# Single edits to a nanobody against a nuclear transport factor 2 family protein

The target was a nuclear transport factor 2 family protein from Actinomycetes.

Target sequence: MSDNVVSRFFELGAKEDLDGAWECFADDGVWILPEGDGPGTTLNKQEIREHIEKMNELSHQITAQGLEGVFEKPVFLTGGEQAVVEWSLRKIGGDVIERGIDLFTLRDGKILVKDVFRKA

Starting nanobody, numbered sequentially along the chain: QVQLVESGGGLVQAGGSLRLSCAASGIRLSAFNMAWYRQDPGKQRALVARIDSDGETKYDDSVKGRFTISRDNAKNTVHLQMNSLKPEDTAVYYCNALRLRGFETYWGQGTQVTVSS

Computed backbone of the complex, before any changes:
Amino acid sequence: MSDNVVSRFFELGAKEDLDGAWECFADDGVWILPEGDGPGTTLNKQEIREHIEKMNELSHQITAQGLEGVFEKPVFLTGGEQAVVEWSLRKIGGDVIERGIDLFTLRDGKILVKDVFRKA
Amino acid sequence: QVQLVESGGGLVQAGGSLRLSCAASGIRLSAFNMAWYRQDPGKQRALVARIDSDGETKYDDSVKGRFTISRDNAKNTVHLQMNSLKPEDTAVYYCNALRLRGFETYWGQGTQVTVSS
Repeated sequence: MSDNVVSRFFELGAKEDLDGAWECFADDGVWILPEGDGPGTTLNKQEIREHIEKMNELSHQITAQGLEGVFEKPVFLTGGEQAVVEWSLRKIGGDVIERGIDLFTLRDGKILVKDVFRKA
Repeated sequence: QVQLVESGGGLVQAGGSLRLSCAASGIRLSAFNMAWYRQDPGKQRALVARIDSDGETKYDDSVKGRFTISRDNAKNTVHLQMNSLKPEDTAVYYCNALRLRGFETYWGQGTQVTVSS
């Protein structure tokens, strides 16, 4: 298990430990969705639990259909309270379909903000 | 309101054929990867065939050469032609629509396919 909460969040999700992934968020933590316009929908801690289940189900559908999501190792910004994770969705053995970044803001070893950006 | 409605299931003897259809309302299928899944009692749904928005297809190994997935974006439908049916093809078949942007996915209610010896 990684020492940083960002890597731990993705590791727990990959193991389908959804409660563990959810507990990586601070009680007042938020997940901001990359909707196509506006500032994006903001999910509170309770809504995040449902969203994690949705993402897990989506990951099974993606894999079954011959696609994969790739999340790169986090890159921490100066001060260590923010991290960036590059991600992509691609055909297995083929081209990238979509890509983006997650910008994490951390507090006391927990995720305070997970802000998701999808490349236009 | 989004709906996917499957039809064309039923009882058929081994070696026979069925054509499943999935009609969509409330969404335009052209933007979606479309798929057929099957579900056996007590198991999770498993992919049978998918056709992406560009027309590229993928099949489970057990159905290659026997099943053909196709889409008709003008009629907002997707189909599964099932030939050379075997008793092990017996299952509930579900239509699935998946668009990755915005994590949008929908399921139909399912249609029973029963293949008798």

All structures, and every gain, loss or tie described here, were computational predictions rather than measurements.

## 1. T105->A

Binder T105, in CDR3, hydrogen-bonded to and packed against Q61 on a target helix. The alanine mutant scored above the starting design and became the baseline. A105 only grazed target L58 and Q61, suggesting that a smaller side chain was worth more here than the hydrogen bond.

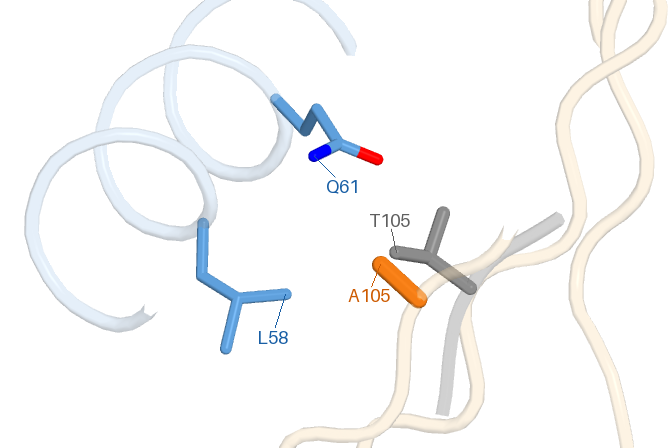
T105->A beside target L58 and Q61, with the old side chain gray, the new one orange and target residues blue. Here and below, any dashes link polar atoms that lie close in one sampled model; the text counts only contacts that most of the models share.

## 2. R50->Y

In CDR2, R50 rested against target Q65. Tyrosine was predicted to strengthen binding and was carried forward. Y50 kept that packing and hydrogen-bonded to the Q65 backbone. An uncharged, less flexible side chain may have suited this neutral spot, although the new bond's contribution was uncertain.

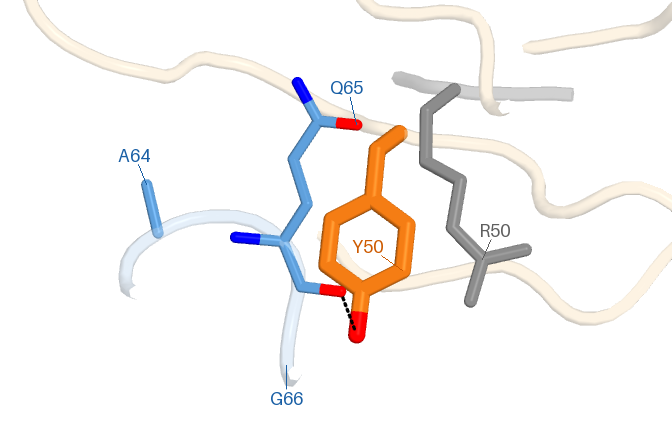
R50->Y with target A64, Q65 and G66.

## 3. K58->L

Binder K58, in CDR2, had no persistent contact with the target. With leucine there, the design ranked far lower than the baseline. No reliable binding arrangement emerged, a result the contacts did not explain.

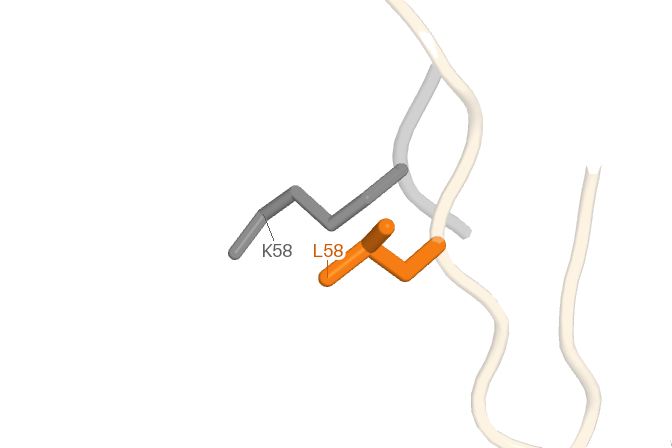
K58->L, with no target residue near enough to draw.

## 4. D52->Q

D52 of CDR2 formed a salt bridge with K91 on a target strand. This mutant scored below the baseline. Q52 hydrogen-bonded to target K91 and the Q65 backbone, while binder Y50 lost its own bond to that backbone. Neutral hydrogen bonds were probably a poor substitute for the charge pair.

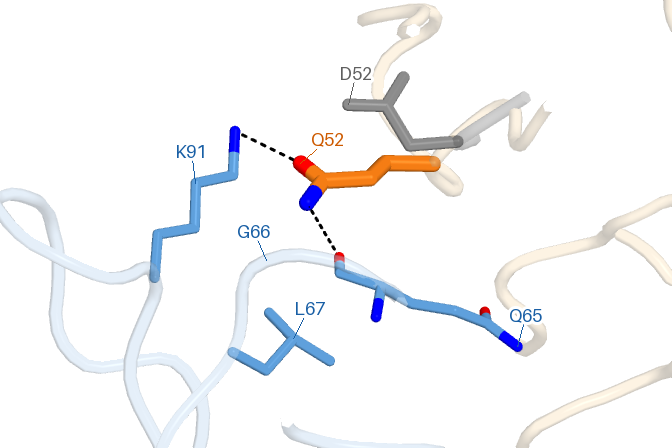
D52->Q near target Q65, G66, L67 and K91.

## 5. N33->W

The CDR1 residue N33 lay in light contact with target Q65 and L67. Tryptophan was predicted to weaken binding greatly. The complex could not be modelled with confidence, perhaps because the large indole ring did not fit.

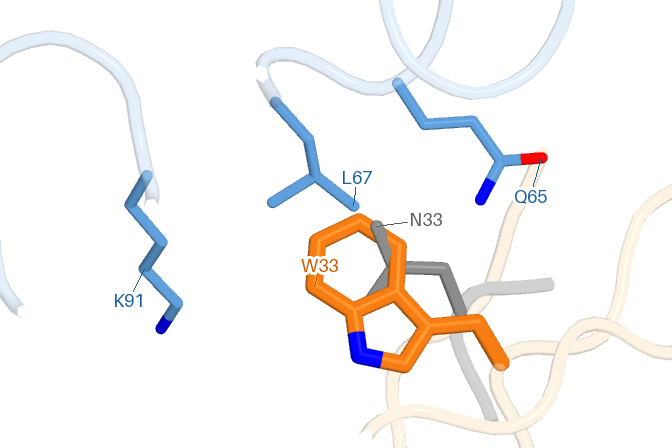
N33->W with target Q65, L67 and K91.

## 6. N33->Q

Glutamine lengthened the same lightly touching side chain by one carbon. The mutant ranked lower than the baseline. Q33 hydrogen-bonded to the target Q65 backbone, but binder N96 lost its bond to Q65 and binder F103 its packing on target W87. Even modest extra length apparently disturbed other contacts.

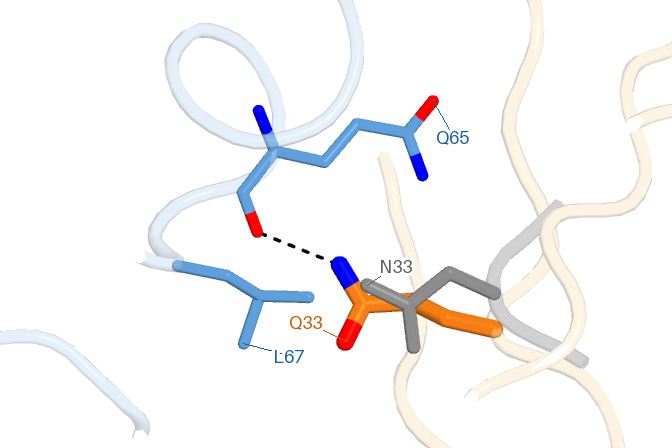
N33->Q beside target Q65 and L67.

## 7. Y50->F

Phenylalanine removed the hydroxyl from Y50, which packed on target Q65 and bonded to its backbone. The result scored below the baseline. F50 kept only the packing. Elsewhere in the binder, Y37 lost a hydrogen bond to Q65, N33 gained one, and L100 gained packing on target L67. A bulky ring may have been less welcome here without a polar tip.

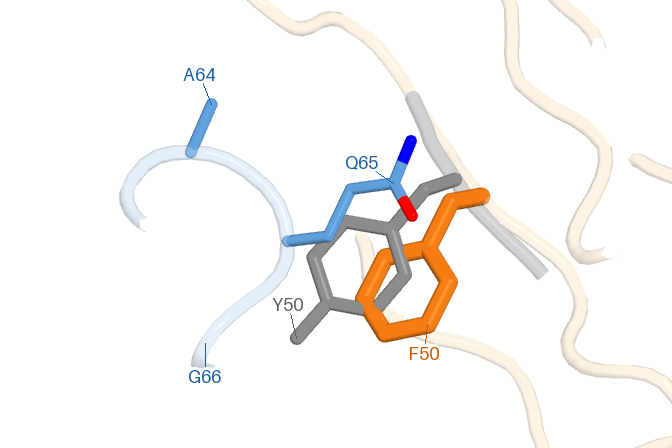
Y50->F with target A64, Q65 and G66.

## 8. Y50->V

Valine replaced both the ring and the hydroxyl that Y50 presented to target Q65. The mutant ranked about level with the baseline, which was retained. V50 still packed on Q65, while binder L100 gained contact with target L67 and binder F103 lost contact with target L58. The backbone hydrogen bond thus seemed dispensable when the side chain was compact.

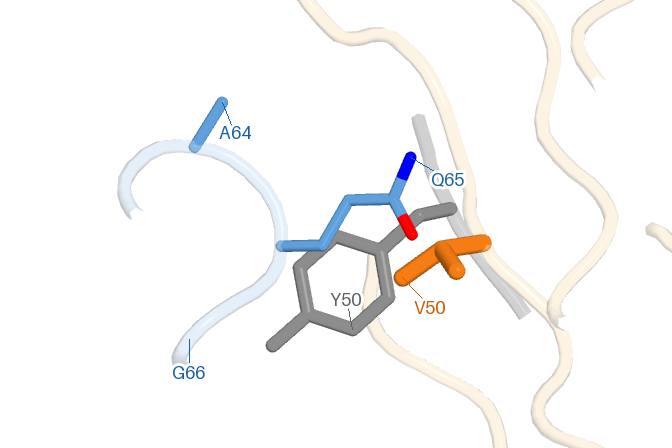
Y50->V with target A64, Q65 and G66.

## 9. R101->M

R101, in CDR3, brushed target E98, K119 and A120. Methionine scored far below the baseline and left the binder's placement uncertain. Such light contacts hardly accounted for this, though the positive charge near target E98 may have mattered.

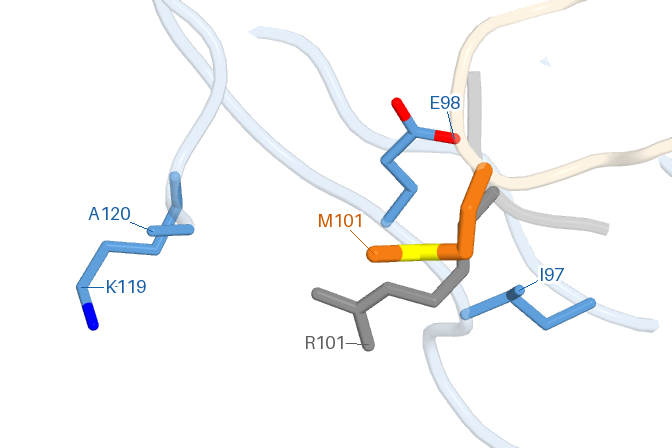
R101->M near target I97, E98, K119 and A120.

## 10. A105->L

Binder A105 made only glancing contact with target L58 and Q61. A large weakening of binding was predicted for leucine. L105 packed on target E57, L58 and Q61, but binder D52 lost its salt bridge to target K91 and binder N96 its bond to Q61. Binder Y37 switched from target Q65 to Q61, and N33 gained a bond to Q65. The added bulk probably shifted the nanobody along the helix.

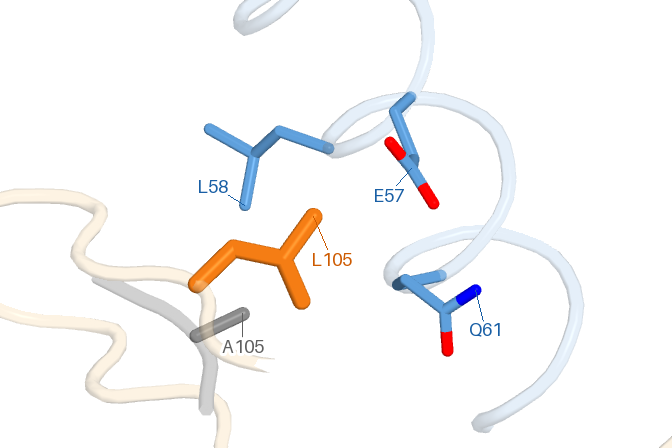
A105->L beside target E57, L58 and Q61.

## 11. L98->E

In CDR3, L98 packed against target Q61, I62 and Q65. The glutamate mutant ranked far lower than the baseline, and no dependable complex was obtained. Burying a carboxylate beside an isoleucine, without a positive partner, was a likely cost.

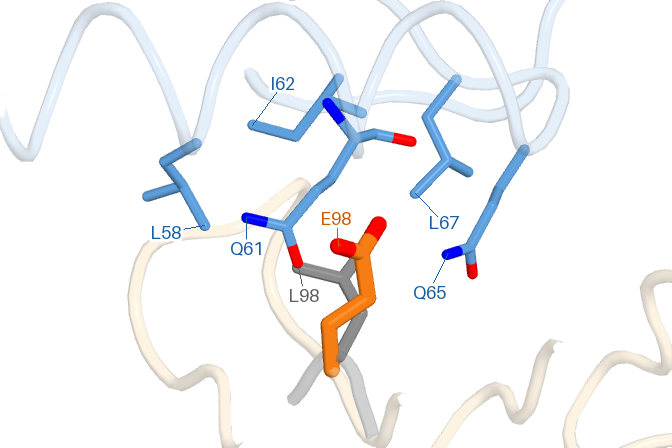
L98->E laid onto the earlier design's pose, with target L58, Q61, I62, Q65 and L67.

## 12. D54->E

D54, in CDR2, supplied a second salt bridge to target K91. Glutamate was predicted to weaken binding. The bridge survived and binder N33 gained a hydrogen bond to target Q65, so the contacts offered no clear cause. The longer side chain may have been costlier to hold in place.

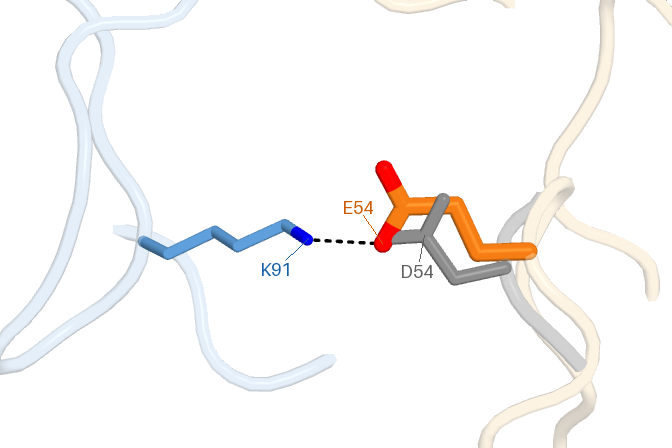
D54->E with target K91.

## 13. A105->G

Glycine removed the methyl group with which A105 grazed target L58 and Q61. The mutant scored about the same as the baseline and was not adopted. G105 kept both faint contacts, and binder N33 gained a bond to target Q65. Smallness appeared to be the main requirement here.

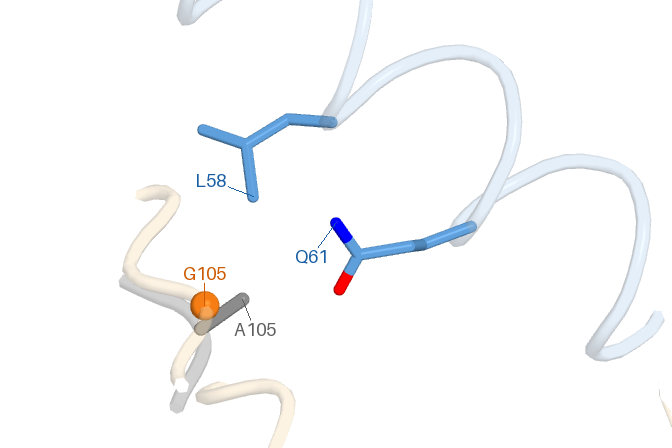
A105->G beside target L58 and Q61.

## 14. F103->D

F103 of CDR3 packed on target L58 and W87. With aspartate, the design scored far below the baseline. The binding mode became uncertain, plausibly because a short, charged side chain could not cover this hydrophobic surface.

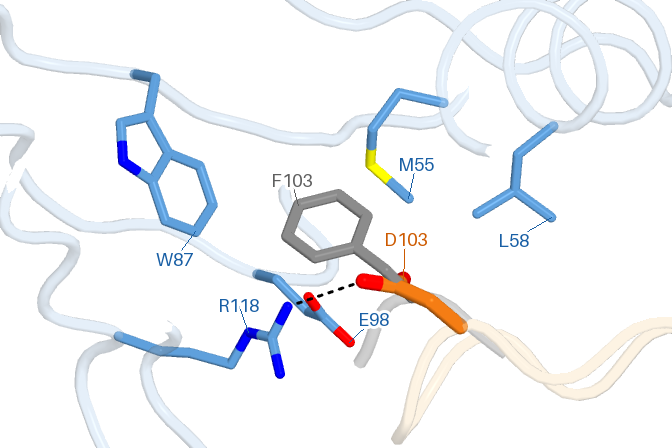
F103->D among target M55, L58, W87, E98 and R118.

## 15. N96->V

Binder N96, in CDR3, hydrogen-bonded to both Q61 and Q65 of the target. Valine ranked far lower, with no convincing placement of the nanobody. Its nonpolar side chain could form neither bond, which likely explained the drop.

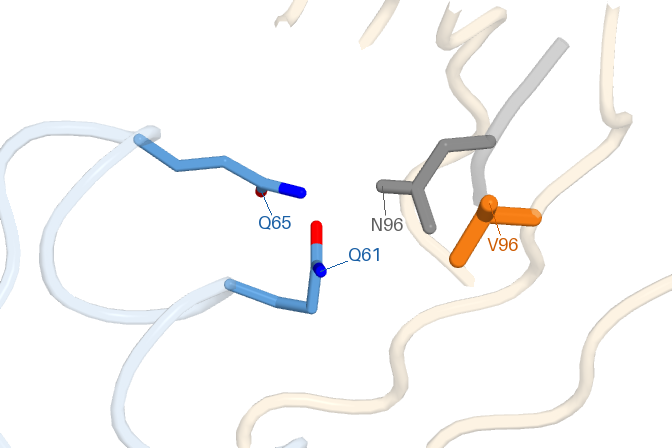
N96->V with target Q61 and Q65.

## 16. N96->D

Aspartate kept the shape of N96, the bridge between target Q61 and Q65, but exchanged its amide for a carboxylate. Binding was predicted to weaken sharply, and the complex was again poorly defined. Together with valine, this suggested a need for a neutral group that could both donate and accept hydrogen bonds.

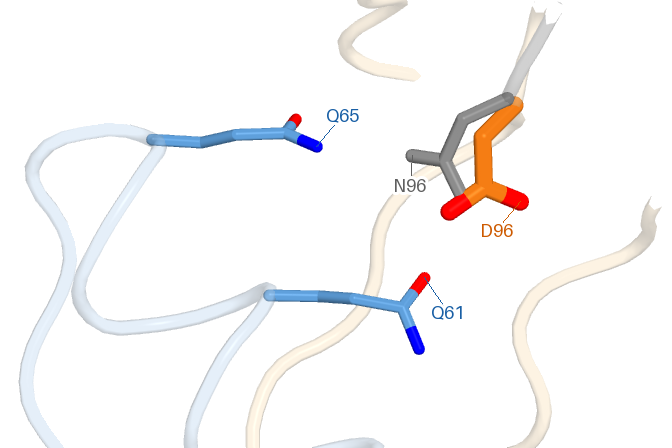
N96->D laid onto the earlier design's pose, with target Q61 and Q65.

## 17. Y50->W

Tryptophan enlarged Y50, which lay against target Q65 and bonded to its backbone. The mutant scored far below the baseline. W50 packed on and hydrogen-bonded to Q65, and binder N33 and L100 gained contacts with target Q65 and L67. However, binder Y37, D52 and L98 lost their interactions with target Q65, K91 and I62, respectively. The larger ring probably forced a less favorable fit.

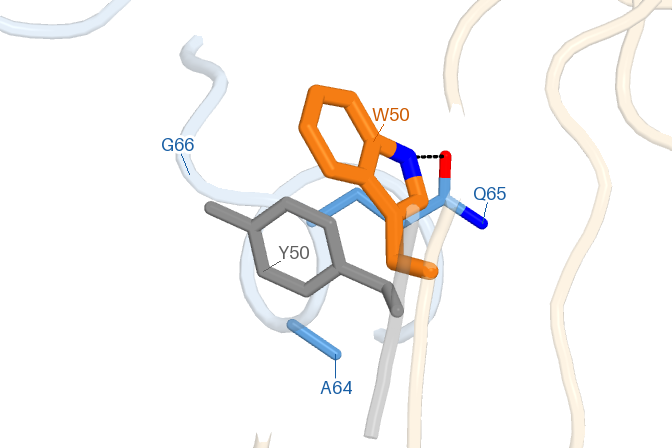
Y50->W with target A64, Q65 and G66.

## 18. G102->E

The backbone of G102, in CDR3, hydrogen-bonded to E98 on a target strand. Glutamate ranked far lower than the baseline. E102 lost this bond and merely skimmed target E35 and R118, while binder Y37 and L98 lost interactions with target Q65. Gains by binder N33 and L100, and a salt bridge from binder R101 to E98, did not compensate. The loop may have needed glycine's flexibility, or the acid may have been repelled by nearby target glutamates.

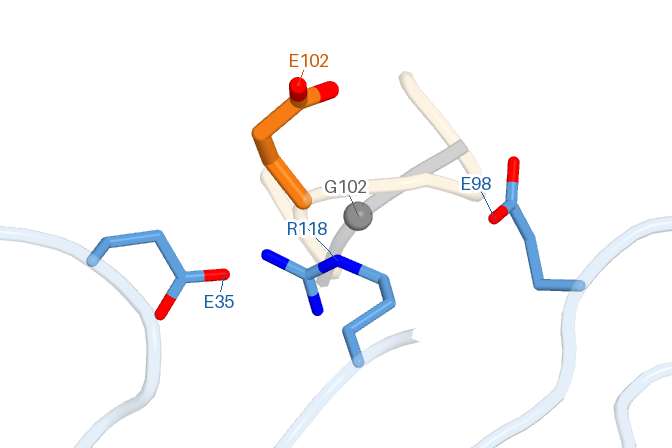
G102->E near target E35, E98 and R118.

## 19. F103->L

Leucine replaced the aromatic ring that F103 set against target L58 and W87. This mutant ranked higher and became the baseline. L103 packed on target I62 instead, while binder N33 gained a hydrogen bond to target Q65 and binder L100 packed on target L67. A smaller hydrophobic group may have let CDR3 settle better, although those two gains had also appeared in lower-ranking mutants.

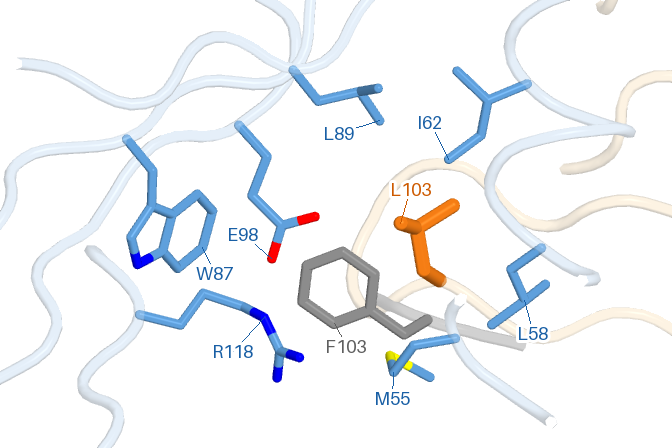
F103->L among target M55, L58, I62, W87, L89, E98 and R118.

## The best design and what the predictions favored

The best design combined R50->Y/F103->L/T105->A and scored far above the starting nanobody. Its interface was predicted with moderate confidence.

Final sequence: QVQLVESGGGLVQAGGSLRLSCAASGIRLSAFNMAWYRQDPGKQRALVAYIDSDGETKYDDSVKGRFTISRDNAKNTVHLQMNSLKPEDTAVYYCNALRLRGLEAYWGQGTQVTVSS

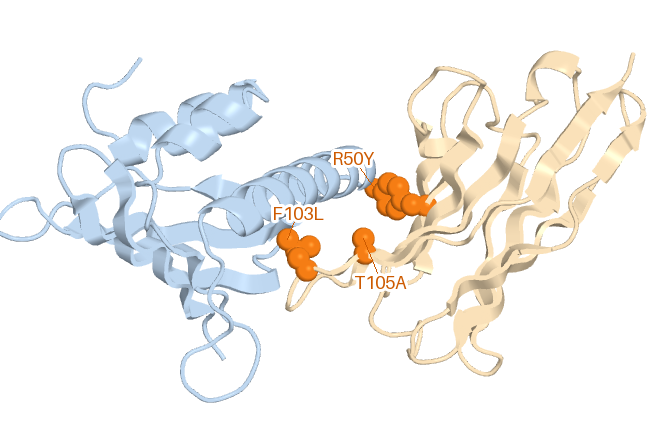
The final complex, with the target pale blue, the binder pale orange and the side chains that differ from the start as orange spheres.

The modelled interface centered on target Q61 and Q65. Binder N96 hydrogen-bonded to both, and N33, Y37 and Y50 added bonds to Q65. Binder L98 and W107 packed on Q61, L47 on target A64, L103 on target I62, and L100 on target L67 and I97. Binder D52 and D54 paired with target K91, and the G102 backbone with target E98.

On the binder, the predictions favored asparagine at 33 and 96, aspartate at 52 and 54, leucine at 98 and 103, and glycine at 102. Position 50 did best with tyrosine or valine, and 105 with alanine or glycine. They argued against extra bulk at 33 or 105, phenylalanine or tryptophan at 50, and acids at 96, 98, 102 or 103. They also favored keeping binder K58 and R101, whose hydrophobic replacements ranked far lower even though neither residue made much contact with the target.